# Minibinder mutations against a Bacillaceae DUF1878 domain-containing protein

Target, the DUF1878 domain-containing protein: MMDELLKRIERLEYYQQLLLEIVNTNDYPFTKLIIQKKLGPEEVLEFQHLCEYMNNKLQEQKAEGLLYFYPLLKEFSDKLNRKLEVKETVESCLQQYLYVELMTEFKKCLLG

Starting binder: SPNLTGKEMAEVIKDAMDLVEALATGDEELFDKVKEKIKKKSKAQKKEIRELALNMLEDKLKEGEVSKKKYKGIKNAIEKLLGDQ

Folding the sequences together gives this model.
Amino acid sequence: MMDELLKRIERLEYYQQLLLEIVNTNDYPFTKLIIQKKLGPEEVLEFQHLCEYMNNKLQEQKAEGLLYFYPLLKEFSDKLNRKLEVKETVESCLQQYLYVELMTEFKKCLLG
Amino acid sequence: SPNLTGKEMAEVIKDAMDLVEALATGDEELFDKVKEKIKKKSKAQKKEIRELALNMLEDKLKEGEVSKKKYKGIKNAIEKLLGDQ
Repeated sequence: MMDELLKRIERLEYYQQLLLEIVNTNDYPFTKLIIQKKLGPEEVLEFQHLCEYMNNKLQEQKAEGLLYFYPLLKEFSDKLNRKLEVKETVESCLQQYLYVELMTEFKKCLLG
Repeated sequence: SPNLTGKEMAEVIKDAMDLVEALATGDEELFDKVKEKIKKKSKAQKKEIRELALNMLEDKLKEGEVSKKKYKGIKNAIEKLLGDQ
């Protein structure tokens, strides 16, 4: 049973790789990143909660008149899932139109 | 610029923030501390610290937090410490 289960997992992982090779991922770069970095559904939910939390902080700081968001980027970076890299995550979210205001501010910090 | 993990990026952002603060306020103790942290960073991390520090400095100039004279002095100090990384 355990050996059979492992064989099924290996086959599914092989099929996943084949599917990634034939799917055009230019429209879904963040979804592709999830698959390539092997984030599970719980890890994706945690990322979504992180982005929602950071976006709320961004809105509060903007309402207070703050224009300097490097401390916010530092907090996002510190809390980001260890499987993900910061610049790649920010860019892939923007290309897929996820958390656009938040990621636009982070991109400004990262790239000027 | 290289892709850094979240932990790596958080560390280099802090070092860049501390560097700009130390140079802007003339805090020699903070400057010495951040120089030691930067010494231990990889070439990729040092490059990122430089880019972030320069971006931070530009933002401070645009918002009027530093004068043009002070901006030039701080920029030169950053480039001397981290140039050609």

All structures and changes in binding described here are computed predictions, and none has been checked by experiment.

## Round 1: glycine 6 to tryptophan, methionine 56 to phenylalanine

This pair is predicted to bind much more weakly than the starting design, which remains the parent. The binder's Gly6, in helix 1, lies just within reach of the target's Ser77, Asp78, Leu84 and Val86, while Met56, in helix 3, rests against target Tyr68 and Tyr70. The variant has no reliable docked structure. Tryptophan may be too bulky for a glycine site, but either mutation could be responsible.

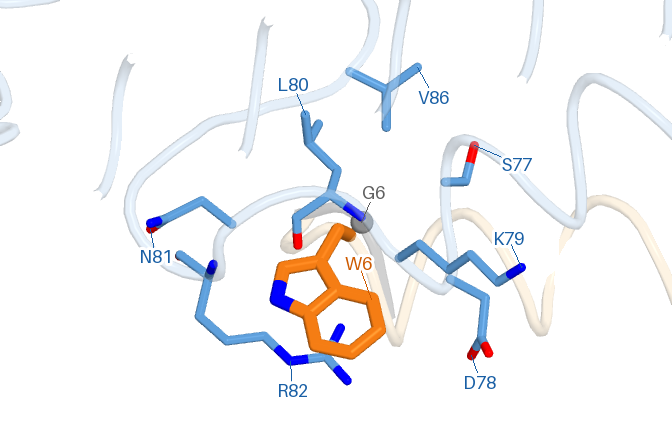
Glycine 6 to tryptophan, overlaid on the parent's pose near Ser77, Asp78 and Val86, with the old side chain gray, the new one orange and target residues blue. Here and below, any dashes link polar atoms that lie close in one sampled model; a bond that most other predictions lack is treated as absent in the text.

## Round 2: alanine 10 to serine, glutamate 63 to aspartate

Predicted binding is tighter, and this variant becomes the parent. Ser10 sits against the target's Ser77 and Asp78 as alanine did, adding a hydroxyl that may suit these polar neighbors. In helix 3, the shorter Asp63 only brushes target Leu67, which glutamate leaned on. The gain cannot be assigned to either mutation alone.

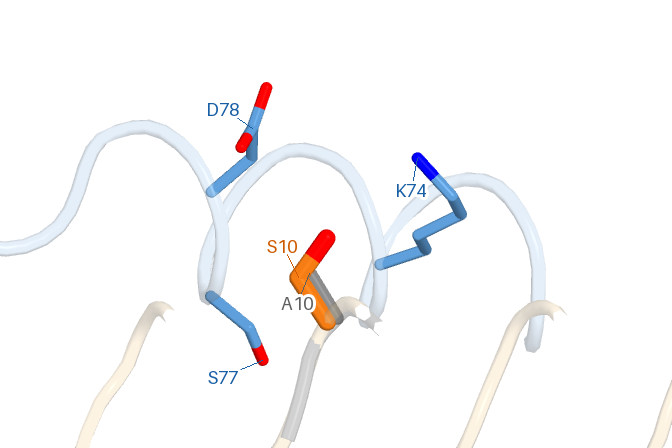
Alanine 10 to serine, beside target Lys74, Ser77 and Asp78.

## Round 3: lysine 14 to aspartate

The aspartate variant is predicted to bind more tightly and is carried forward. The binder's Lys14, in helix 1, lay against the target's Lys74, putting two positive charges together. Asp14 keeps the contact and forms a salt bridge, so the gain probably comes from turning repulsion into attraction. The binder's Asp59 and Asp63 also settle against target Tyr68.

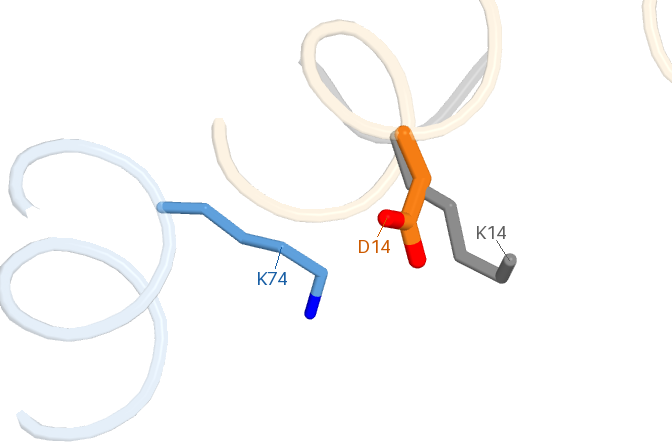
Lysine 14 to aspartate, beside target Lys74.

## Round 4: lysine 72 to glutamate

This charge reversal leaves predicted binding essentially unchanged and is not kept. Binder position 72 is in helix 4, where neither side chain makes lasting contact with the target.

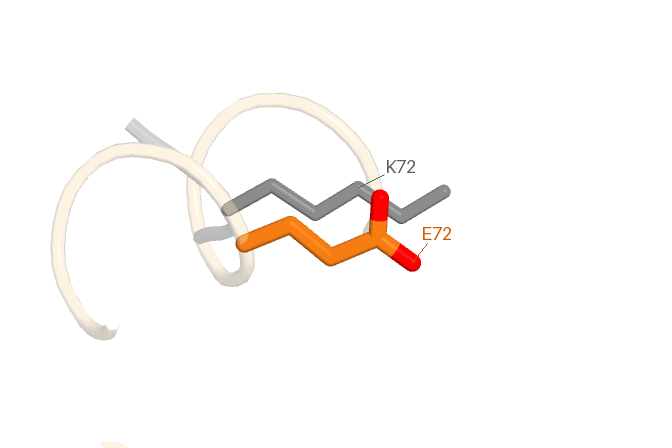
Lysine 72 to glutamate, with no target residue close enough to draw.

## Round 5: glutamate 48 to aspartate

The variant is predicted to bind about as tightly as the parent, which stays. Both acids reach from helix 3 to form a salt bridge with the target's Lys87, suggesting that the exact length matters little.

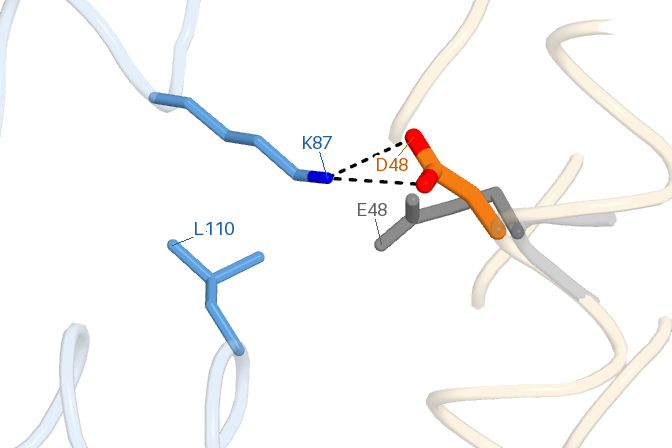
Glutamate 48 to aspartate, near target Lys87 and Leu110.

## Round 6: methionine 9 to phenylalanine, serine 10 to threonine

Together these weaken predicted binding, and both are dropped. The binder's Met9 nestles among target Ser77, Val86, Lys87 and Leu110, whereas Phe9 trades Lys87 for Leu73. In this parent, Ser10 hydrogen-bonds to target Lys74 and Asp78. Thr10 still touches Lys74 but bonds to Ser77 and the Asp78 backbone instead, and binder Ile13 gains contact with target Tyr70. The extra bulk may shift helix 1 unfavorably.

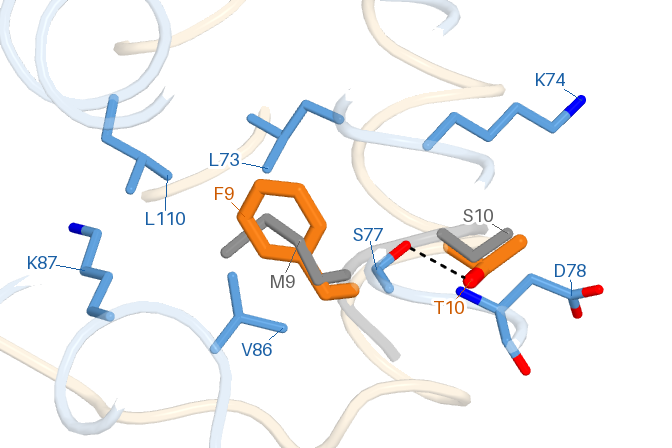
Methionine 9 to phenylalanine and serine 10 to threonine, among target Leu73, Lys74, Ser77, Asp78, Val86, Lys87 and Leu110.

## Round 7: proline 2 to serine

Predicted binding holds about level, so proline stays. Either residue, in the binder's N-terminal loop, only grazes target Lys87. The hydrogen bond from binder Asn3 to the target's Glu88 backbone disappears at no evident cost.

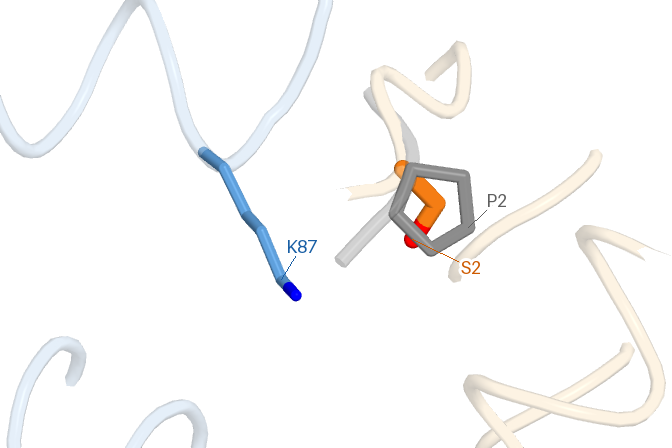
Proline 2 to serine, near target Lys87.

## Round 8: serine 10 to valine

With valine, the binder is predicted to bind much more weakly, and serine is retained. No dependable complex emerges. Valine cannot make serine's hydrogen bonds to target Lys74 and Asp78, but alanine also lacks a hydroxyl and did dock, so crowding by the branched side chain is a likely factor.

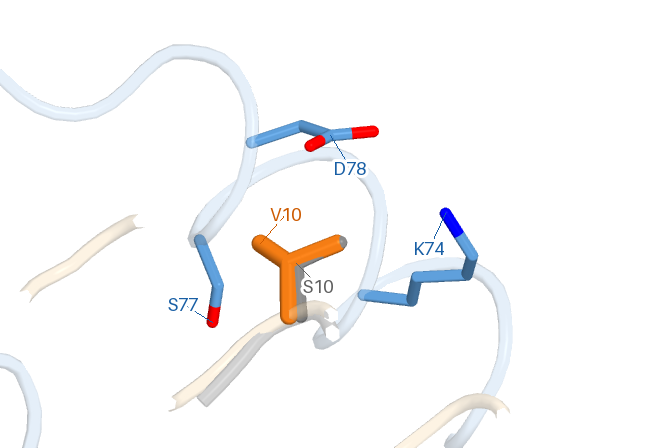
Serine 10 to valine, overlaid on the parent's pose beside target Lys74, Ser77 and Asp78.

## Round 9: serine 10 to glutamine, asparagine 55 to phenylalanine

Predicted binding falls sharply, leaving the parent in place. The variant cannot be positioned on the target with confidence. Glutamine may overfill the space at binder position 10, while phenylalanine removes the amide with which Asn55, in helix 3, hydrogen-bonds to the target's Cys109 backbone. Either could explain the loss.

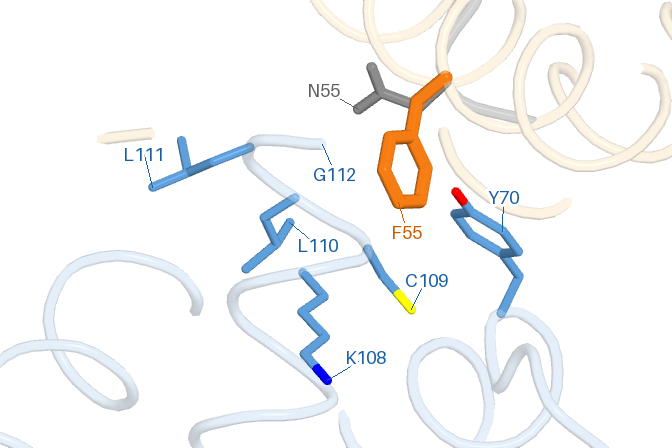
Asparagine 55 to phenylalanine, overlaid on the parent's pose near target Tyr70, Cys109 and Leu110.

## Round 10: leucine 52 to isoleucine

This swap makes no appreciable difference to predicted binding and is set aside. The binder's Leu52, in helix 3, lightly touches target Tyr70 and Cys109, and Ile52 rests more fully on Tyr70. Either hydrophobic shape seems to serve.

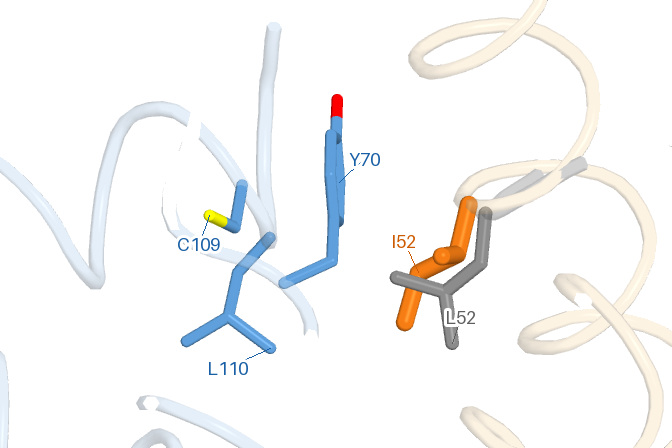
Leucine 52 to isoleucine, near target Tyr70, Cys109 and Leu110.

## Round 11: asparagine 3 to serine, valine 12 to alanine

The double mutant is predicted to bind more tightly and becomes the parent. Binder loop residue 3 stays against the target's Glu85, but its hydrogen bond moves from the backbone of Glu88 to that of Lys87. Position 12, in helix 1, has no lasting target contact either way. Serine may seat the loop better, though an indirect effect of alanine cannot be excluded.

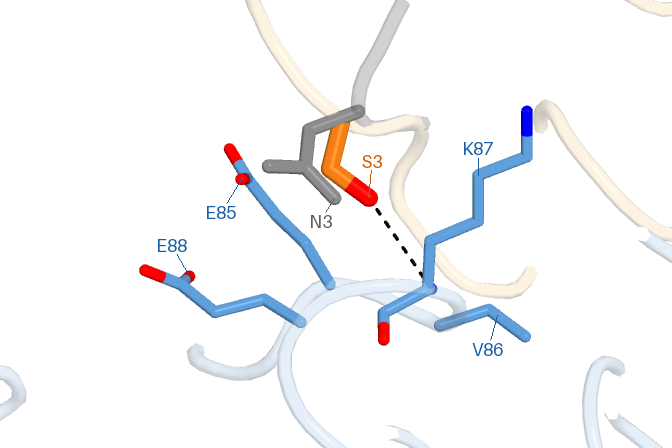
Asparagine 3 to serine, beside target Glu85, Val86, Lys87 and Glu88.

## Round 12: asparagine 55 to aspartate

Much weaker binding is predicted, and the mutation is discarded. The binder's Asn55 now hydrogen-bonds to the backbone of both Cys109 and Leu110, at the end of the target's last helix. Asp55 bonds to the Gly112 backbone instead. A helix's C-terminal end exposes carbonyl oxygens, which probably welcome asparagine's hydrogen-bond donor and disfavor a negative charge.

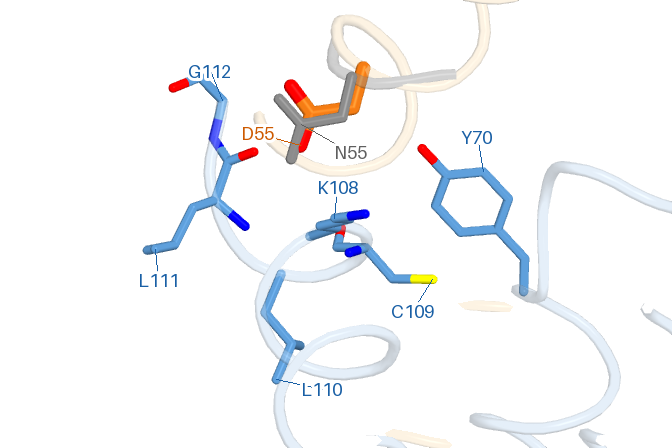
Asparagine 55 to aspartate, near target Cys109, Leu110 and Gly112.

## Round 13: serine 3 to lysine, leucine 52 to aspartate

This combination is predicted to bind far more weakly and is not kept. Lys3 stays against target Glu85 and exchanges the bond to the Lys87 backbone for a salt bridge with Glu88. Asp52 loses leucine's contact with target Tyr70, while binder Met17 gains one with target Pro71. Placing a charge at a hydrophobic site is a plausible cause, though the two mutations are not separated.

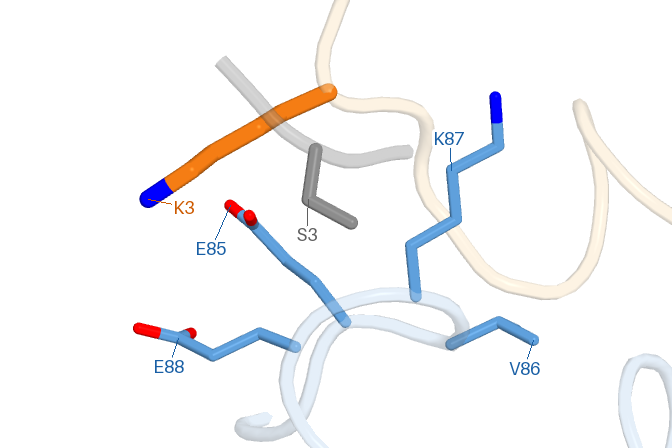
Serine 3 to lysine, beside target Glu85, Lys87 and Glu88.

## Round 14: glycine 6 to proline, aspartate 59 to glutamate

The variant is predicted to bind more weakly, so the parent stands. Pro6 meets target Leu80, Arg82 and Leu84, and binder Ser10 and Met17 gain contacts, but Ser3 and Leu4 lose their hydrogen bonds to the target backbone. In helix 3, Glu59 gives up aspartate's contact with target Tyr68 and hydrogen bond to Tyr70, and Asp63 also leaves Tyr68. These losses at both ends of the interface appear to outweigh the new packing.

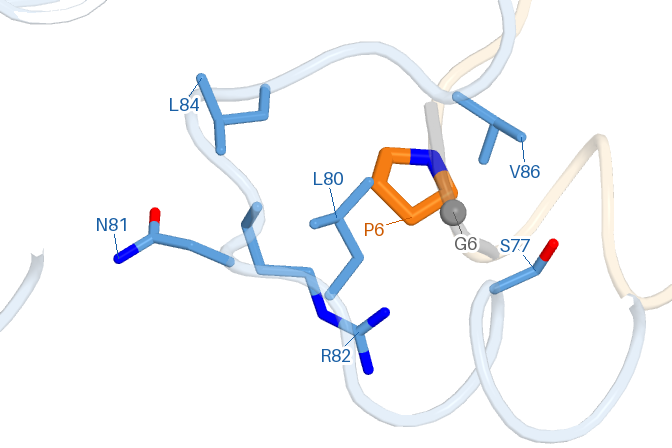
Glycine 6 to proline, near target Leu80, Arg82, Leu84 and Val86.

## Round 15: isoleucine 13 to arginine, glutamate 48 to arginine

The two arginines greatly weaken predicted binding and are dropped. No credible binding arrangement is found. In the parent, Ile13 lies against target Leu73 and Lys74, and Glu48 pairs with target Lys87. Each mutation would put a positive charge beside a lysine, and Arg13 would also replace a hydrophobic contact.

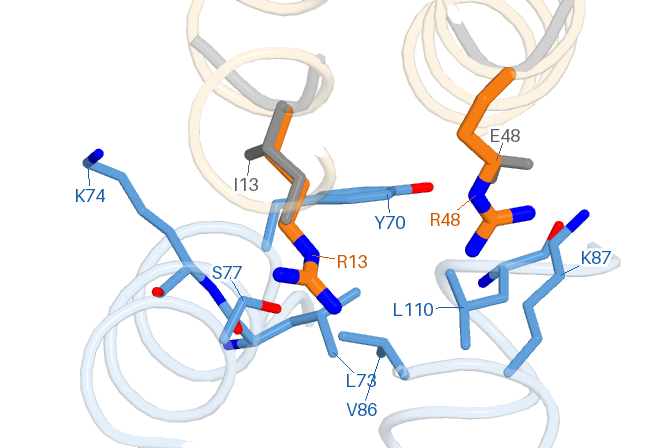
Isoleucine 13 to arginine and glutamate 48 to arginine, overlaid on the parent's pose near target Leu73, Lys74 and Lys87.

## Round 16: threonine 5 to alanine, lysine 7 to glutamine

Binding is predicted to be much weaker, and neither mutation is kept. The variant's placement is uncertain. Binder Thr5 only skims target Arg82, Leu84, Glu85 and Val86, and Lys7 skims Ser77, so the contacts do not explain the loss. One possibility is that threonine caps the start of helix 1, which alanine cannot do.

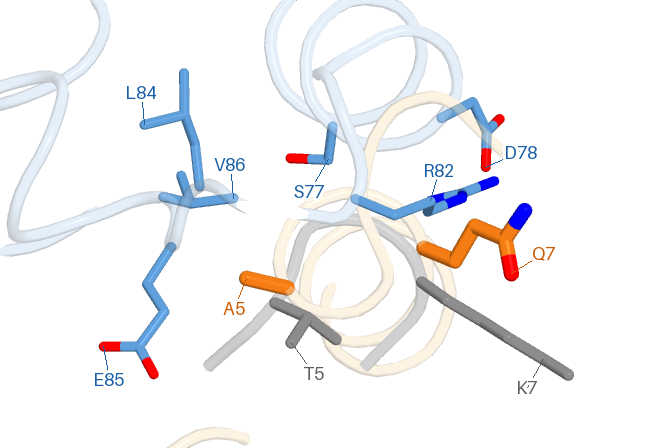
Threonine 5 to alanine and lysine 7 to glutamine, overlaid on the parent's pose near target Ser77, Arg82, Leu84, Glu85 and Val86.

## Round 17: serine 3 to histidine, methionine 9 to aspartate

A large drop in predicted binding leaves the parent unchanged. His3 makes no lasting target contact. Asp9 touches target Val86 and bonds to its backbone, but loses methionine's contacts with Ser77, Lys87 and Leu110. The binder's Leu4 backbone bond and Glu48 salt bridge also go, and helix 3 rearranges its contacts around target Leu67 and Tyr68. A short acid probably suits the largely hydrophobic site poorly, though histidine may contribute.

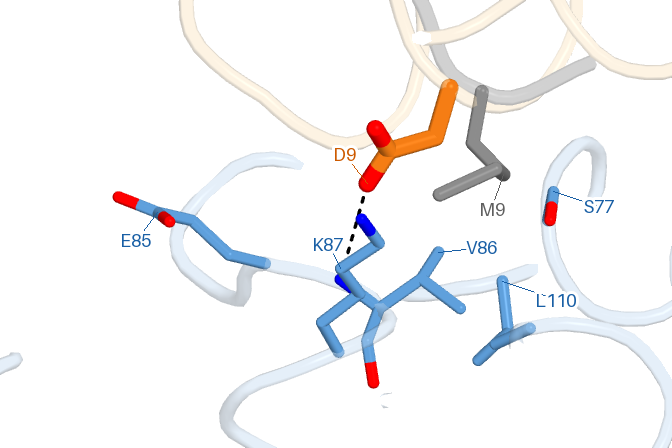
Methionine 9 to aspartate, among target Ser77, Val86, Lys87 and Leu110.

## Round 18: aspartate 63 to glutamate

Restoring the original residue is predicted to leave binding about the same, so aspartate stays. Both acids lie against the target's Tyr68, and glutamate adds a hydrogen bond without evident benefit. This hints that Ser10 drove the gain in round 2, although the parent has changed since.

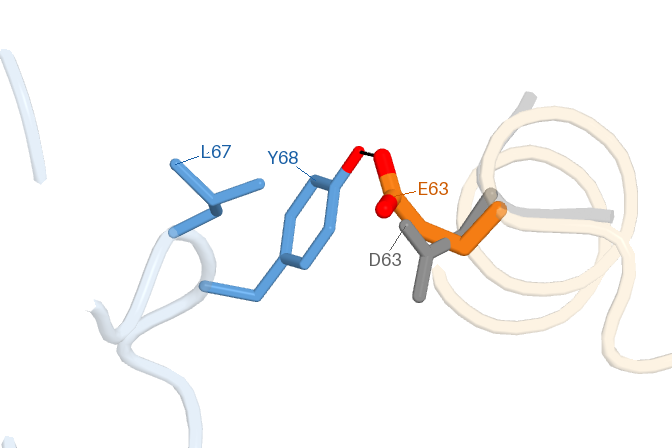
Aspartate 63 to glutamate, near target Leu67 and Tyr68.

## Round 19: threonine 5 to serine, asparagine 55 to lysine

This pair is predicted to bind more weakly and is not adopted. Ser5 keeps most of threonine's light contacts. Lys55 loses the hydrogen bonds to the target's Cys109 and Leu110 backbone and only brushes the surrounding residues. That is the likelier cause, and it suggests that a donor needs the right reach here.

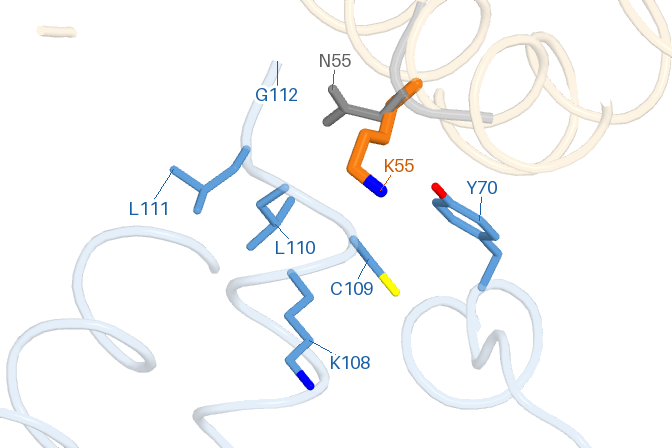
Asparagine 55 to lysine, near target Tyr70, Lys108, Cys109 and Leu111.

## The final design

The best design comes from round 11 and is predicted to bind much more tightly than the start, with a confidently modelled interface. It carries asparagine 3 to serine, alanine 10 to serine, valine 12 to alanine, lysine 14 to aspartate and glutamate 63 to aspartate.

Final binder: SPSLTGKEMSEAIDDAMDLVEALATGDEELFDKVKEKIKKKSKAQKKEIRELALNMLEDKLKDGEVSKKKYKGIKNAIEKLLGDQ

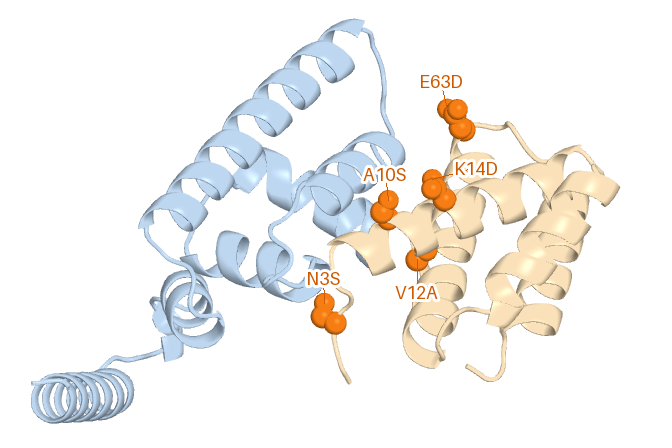
The final complex, with the target pale blue, the binder pale orange and side chains that differ from the start as orange spheres.

## What the predictions favor

In the binder's N-terminal loop, the predictions favor Ser3 and Leu4 hydrogen-bonding to the backbone of target Lys87 and Val86. Helix 1 does best with hydrophobic Met9 against target Val86 and Leu110, hydrophobic Ile13 against Leu73 and Lys74, a small Ser10 bonding to Lys74 and Asp78, and an acid at 14 facing Lys74.

Along helix 3, the binder's Glu48 and Glu51 pair with target Lys87, while Leu52 and Met56 cover Tyr70. Asn55 bonds to the end of the target's last helix, Asp59 bonds to Tyr70, and an acid at 63 meets Tyr68. Either acid serves at 48 or 63, as does isoleucine at 52.

The clearest things to avoid are valine at binder position 10, aspartate at 55 and a positive charge facing target Lys74. Paired mutations also caution, less conclusively, against other larger residues at 10, charges at 9, 13 or 52, arginine at 48, and replacing Thr5, Gly6 or Asp59.